User: A methionine lies amid the strands that form this site on a Papaver Bet v I/Major latex protein domain-containing protein. My binder is a two-helix miniprotein.

Target: MAQIHKLDVEYKAKCSAEKLYTMMTRDAPKLPNYAPQTINKCQVLPGDGEVRLGSIFVWDYVLGDKPSCVITKVKITAVDHKNMSLTYTVFEGHLTGDYPSFANMLAIIPTQRNGNNNCLVKWSAQYEKANEDVPEPTYFMKMLEDFTKELDTNLLKKE

Starting binder: SEEVAREFAENFLQFFKEVNELRKELREEDEDEDEDEEEEEARYNRYKEIAQQVFEFYLELLEQ

Modelled complex:
Amino acid sequence: MAQIHKLDVEYKAKCSAEKLYTMMTRDAPKLPNYAPQTINKCQVLPGDGEVRLGSIFVWDYVLGDKPSCVITKVKITAVDHKNMSLTYTVFEGHLTGDYPSFANMLAIIPTQRNGNNNCLVKWSAQYEKANEDVPEPTYFMKMLEDFTKELDTNLLKKE
Amino acid sequence: SEEVAREFAENFLQFFKEVNELRKELREEDEDEDEDEEEEEARYNRYKEIAQQVFEFYLELLEQ
Repeated sequence: MAQIHKLDVEYKAKCSAEKLYTMMTRDAPKLPNYAPQTINKCQVLPGDGEVRLGSIFVWDYVLGDKPSCVITKVKITAVDHKNMSLTYTVFEGHLTGDYPSFANMLAIIPTQRNGNNNCLVKWSAQYEKANEDVPEPTYFMKMLEDFTKELDTNLLKKE
Repeated sequence: SEEVAREFAENFLQFFKEVNELRKELREEDEDEDEDEEEEEARYNRYKEIAQQVFEFYLELLEQ
């Protein structure tokens, strides 16, 4: 029986859900300008500004203490723009050795407090391990949390 | 394998349920959506279709 593991992180963001989601979709190639300490480059293919089922993201980013950025290629396998949700499924990169199957689900959930347009960002990694000794990918989830914080902080500065 | 692909699709549906519950918990009380049951059912059926696409994607990926 296959066993799929799950690891979630949540981040309470101060910018609006729509602003974050636009950065994750239409404006994703601009992410290095807003999260330069985490993201070196983000390509979306096709490059027409529309993220859809089958869109490919090529992520080039900083991971832990590695001396150079790493590259991960994902395909969008689920998208719901109305509810600001995406699923990224890994098909190439550093994760595929330890995790033969790895999907990363994003949801951005608006919150409203005293007229403020905050949101909750939820990342869920779901993955198969190559063997029982493979550690949980906490290093990857930490990177996602740091990326989200950096993006939120910098989007607020440019408001 | 087919079993792995099926489990990912089921986990996607569970994630959708969790997100939808969070959305309900975090919305302000002054929002009123009378069509919640009809819209929720339509949204759930859409997510079942997406889960099928997830299942098919993993079958293709794992057969390589």

Model: Every structure and binding effect here is computed, not measured. Each candidate is compared with the baseline, the best design so far.

User: Does Arg46His improve binding?

Model: It is predicted to be neither better nor worse. Either side chain on the second helix only grazes target Asp80, so little seems at stake.

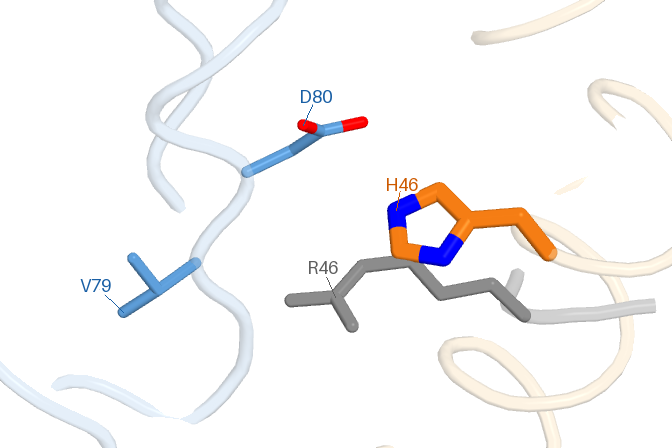
Arg46His near target Val79 and Asp80, with old side chains gray, new ones orange and target residues blue. Here and below, any dashes link polar atoms that lie close in one sampled model; the text counts only contacts that most of the models share.

User: Are Phe12His, Gln53Arg and Phe57Tyr together likely to make it stickier?

Model: No, the prediction is unchanged. His12 trades target Ala78 for a hydrogen bond to Thr87, Arg53 rests on target Leu53, and Tyr57 keeps the old ring's contacts. Binder Tyr47 loses its bond to target Asp80, so gains and losses may cancel.

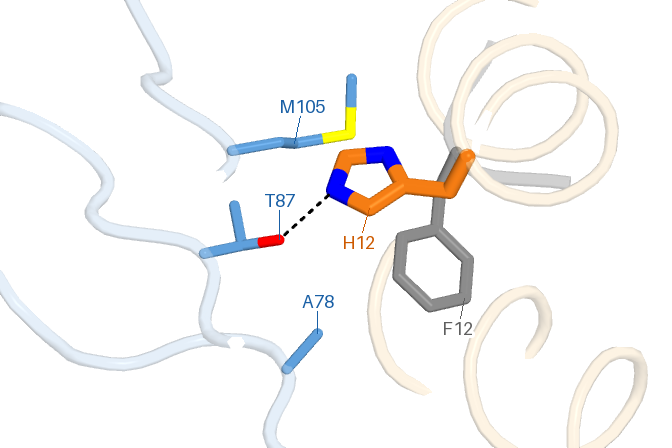
Phe12His with target Ala78, Thr87 and Met105.

User: Do Phe15Gln, Val19Ile and Glu31His make a better or worse binder?

Model: A worse one, as modelled, with no reliable pose. In the first helix, Phe15 covers target Met105, Ala107, Lys122 and Ser124, while Val19 meets Ala107 and Ile109. Disturbing that greasy patch may be responsible, though no mutation is isolated.

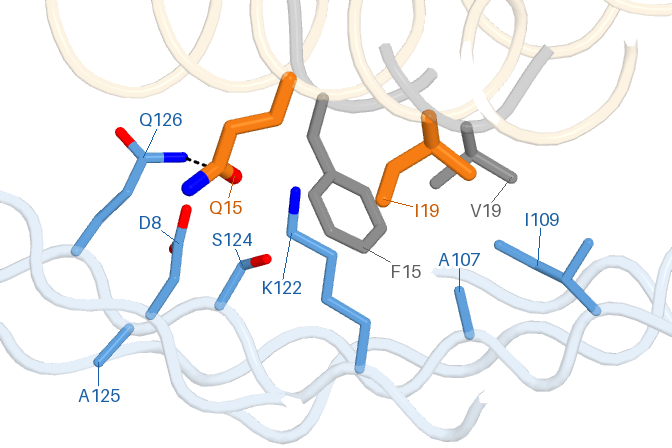
Phe15Gln and Val19Ile with target Ala107, Ile109, Lys122 and Ser124.

User: Does Phe12Asn gain or lose affinity?

Model: It is expected to gain, and becomes the baseline. Asn12 keeps target Met105 and hydrogen-bonds to Thr87, while binder Phe16 settles onto target Ala78, Val79 and Asp80. Some contacts go, including binder Glu18's salt bridge to target Lys6. His12 reaches the same threonine in a candidate that only ties, so asparagine's smaller size may matter too.

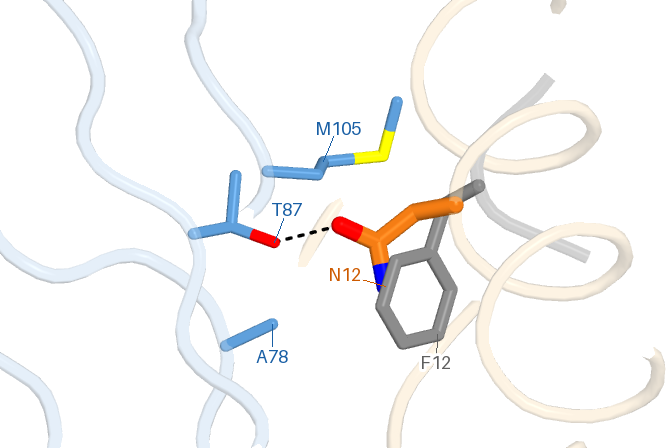
Phe12Asn with target Ala78, Thr87 and Met105.

User: Would Tyr58Gln outcompete the baseline?

Model: They look evenly matched in the predictions. Tyr58 packs against and hydrogen-bonds to target Thr77 and Thr89. Glutamine keeps just the Thr89 bond, suggesting the ring is dispensable.

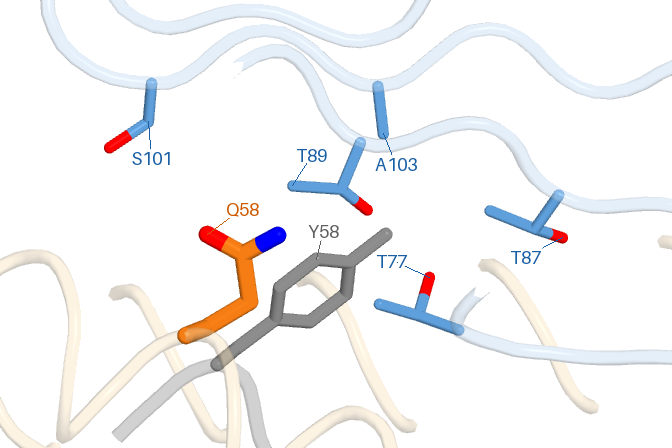
Tyr58Gln with target Thr77 and Thr89.

User: Are Glu7Tyr, Val54Tyr and Tyr58Asp together an improvement?

Model: No, a large predicted regression, without a dependable pose. Glu7 normally touches target Ile4, and Val54 touches target Ala78. Bulky rings could crowd those spots, or aspartate could bury a charge by the threonines, but these effects cannot be separated.

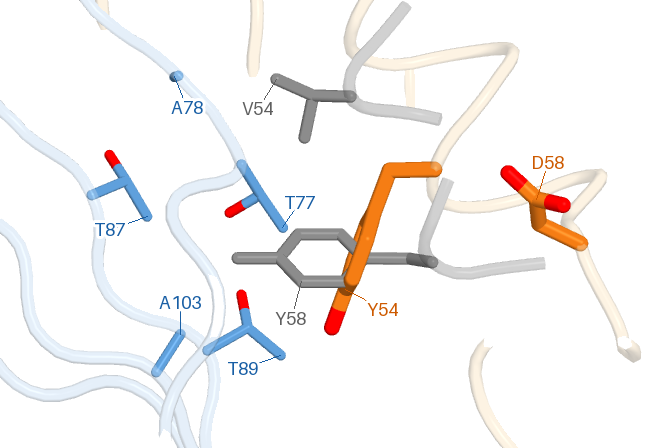
Tyr58Asp and Val54Tyr, overlaid on the baseline pose, with target Thr77, Ala78 and Thr89.

User: Is Leu26Ser likely to be stickier?

Model: Predicted binding stays about the same. Packing on target Thr111 gives way to a hydrogen bond with the backbone of Pro110, apparently a fair exchange at this loop.

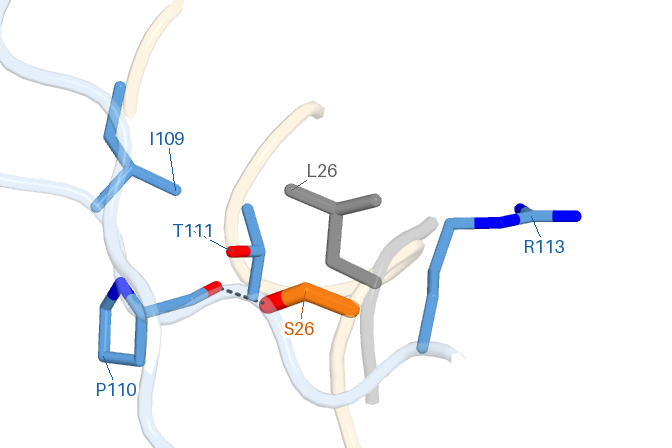
Leu26Ser with target Pro110 and Thr111.

User: Is Glu3Ala better or worse?

Model: Neither, by computation. Glu3 merely brushes target Ala2 in this baseline, and alanine makes no lasting contact, so there is probably little to lose.

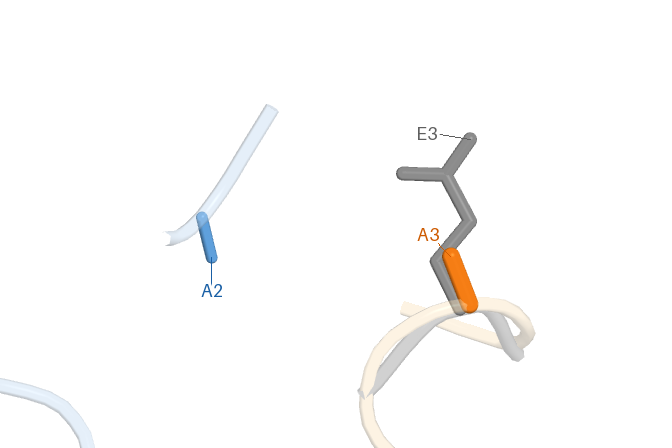
Glu3Ala beside target Ala2.

User: Do Asn12Phe, Val54Ile and Phe57Gln gain or lose affinity?

Model: They are expected to lose it. Ile54 still meets target Ala78, and Gln57 adds a hydrogen bond to target Lys75. But the Thr87 bond disappears, and binder Phe16 leaves target Ala78 and Val79. That fits a preference for Asn12, although the other mutations may contribute.

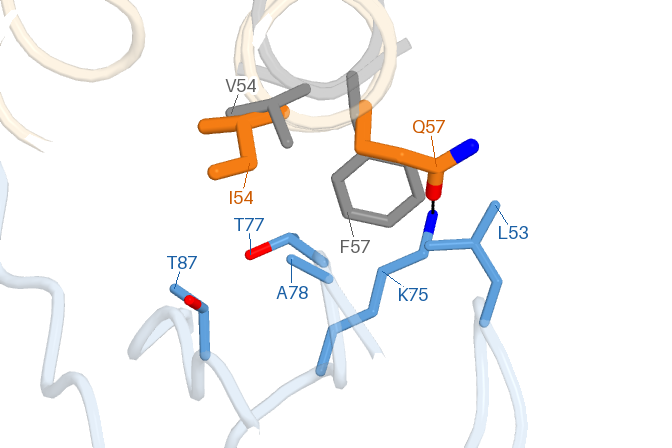
Phe57Gln and Val54Ile with target Leu53, Lys75, Thr77 and Ala78.

User: Would Phe8Thr, Asn11Gln and Phe57Ser together outcompete the baseline?

Model: They would plausibly lose, and the model finds no convincing pose. Phe8 spans target Ile4, Ser101, Ala103, Gln126 and Tyr127; Asn11 hydrogen-bonds to target Lys6 and Gln126; Phe57 lies on target Thr77. Shrinking both rings while lengthening the amide may remove too much support.

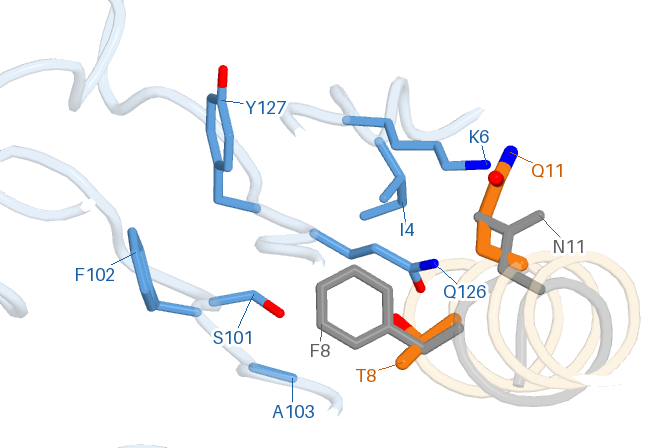
Phe8Thr and Asn11Gln with target Ile4, Lys6, Ser101 and Gln126.

User: Does Gln53Asp improve binding?

Model: No change is predicted. Both residues only skim target Leu53, so the new charge probably stays in water.

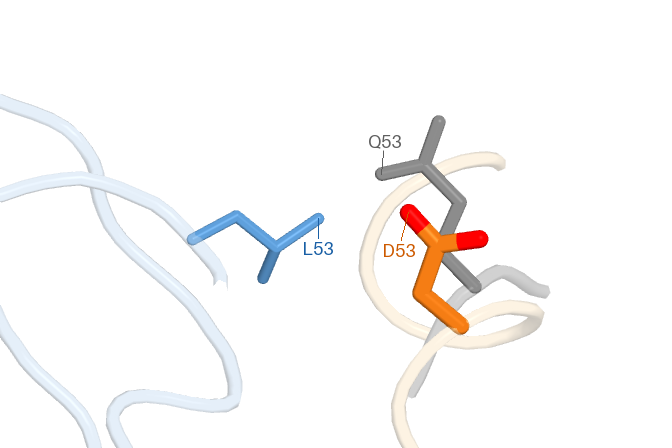
Gln53Asp beside target Leu53.

User: Is Phe8His likely to be stickier?

Model: It is modelled as about equally sticky. Histidine retains target Ile4, Ser101 and Gln126, loses Ala103 and Tyr127, and hydrogen-bonds to Ser101. A polar ring seems to suit this partly polar surface just as well.

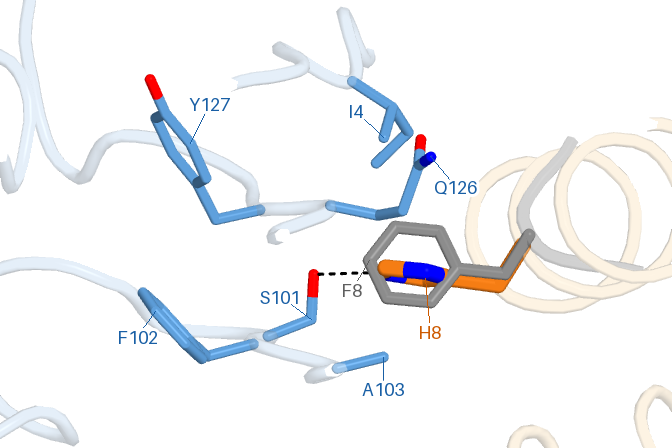
Phe8His with target Ile4, Ser101 and Gln126.

User: Does Phe15Leu make a better or worse binder?

Model: A far worse one, the prediction says, with no trustworthy pose. Phe15 lies across target Met105, Leu106, Ala107 and Ser124. Leucine is also hydrophobic, so the broad, flat ring seems to be what counts, consistent with the earlier Gln15 candidate.

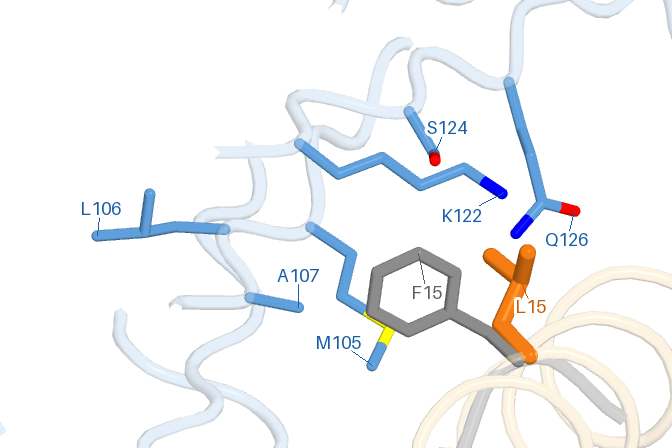
Phe15Leu with target Met105, Leu106, Ala107 and Ser124.

User: Does Glu28Ile gain or lose affinity?

Model: Predicted affinity holds. This loop position hardly reaches target Gln112 with either side chain, leaving isoleucine little to bury.

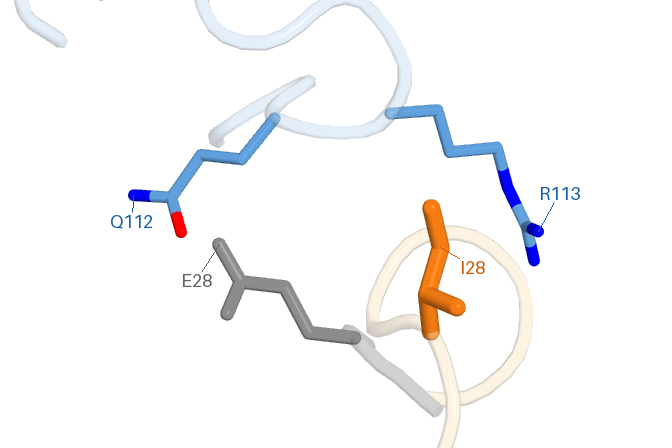
Glu28Ile near target Gln112 and Arg113.

User: Would Val4Ile, Tyr58Gln and Leu62Lys together outcompete the baseline?

Model: Yes, in the predictions, and all three carry forward. Binder Ile4 adds target Ala2 and Gln3 to valine's contacts. Lys62 hydrogen-bonds to target Ser101 and forms a salt bridge with Glu128, while Gln58 makes only faint contact. Since Tyr58Gln alone ties, the other mutations probably help, in unknown shares.

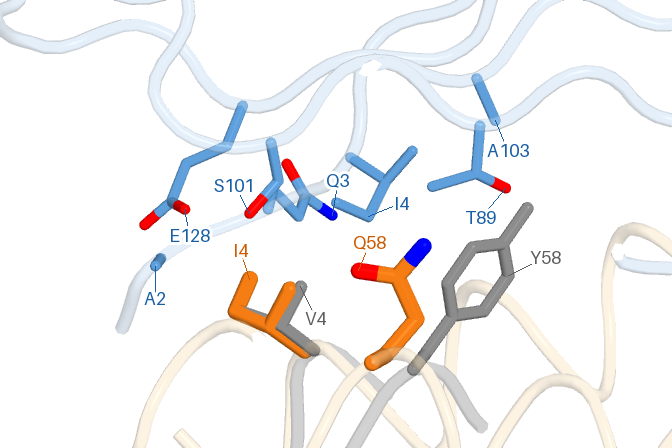
Val4Ile and Tyr58Gln with target Ala2, Gln3, Ile4, Thr89 and Glu128.

User: Is Ile50Asn an improvement?

Model: Yes, a predicted improvement, and it is kept. Asparagine still packs on target Ala78 and adds a hydrogen bond to the backbone of Val79, plausibly satisfying a polar group that isoleucine cannot. Binder Phe57 also gains target Phe91.

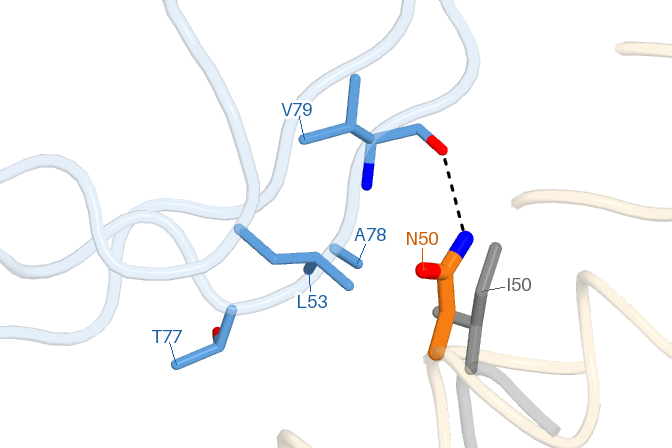
Ile50Asn with target Ala78 and Val79.

User: Which design is best overall, and what does this target want?

Model: The design with Val4Ile, Phe12Asn, Ile50Asn, Tyr58Gln and Leu62Lys has a confidently modelled interface and is predicted to bind far better than the start.

Final binder: SEEIAREFAENNLQFFKEVNELRKELREEDEDEDEDEEEEEARYNRYKENAQQVFEFQLELKEQ

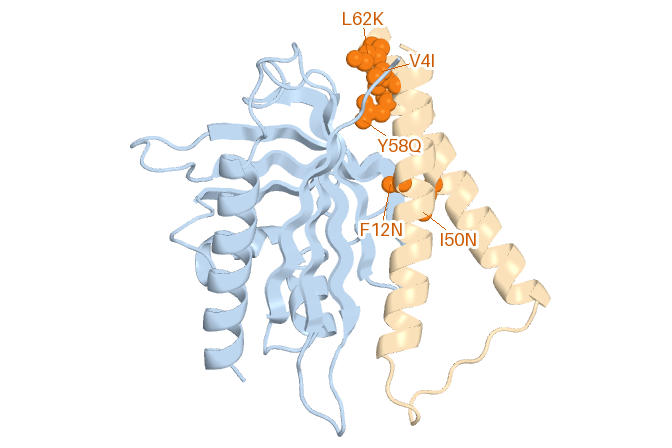
The final complex, with the target pale blue, the binder pale orange and mutated side chains as orange spheres.

The predictions favor an aromatic core with small polar partners around it. On the binder's first helix, keep Phe15 over target Met105 and Ala107, a ring at position 8 near target Gln126, and Phe16 against target Ala78 to Asp80. Asparagine suits position 12, facing target Thr87, and position 50, facing the target's Val79 backbone. Ile4 and Lys62, both near target Glu128, are favored as part of a group.

Binder positions 3, 26, 28, 46, 53 and 58 tolerate the single mutations tried. Avoid leucine at 15, and be wary of the combinations that shrink the rings at 8 and 57 or put tyrosines at 7 and 54 alongside Asp58.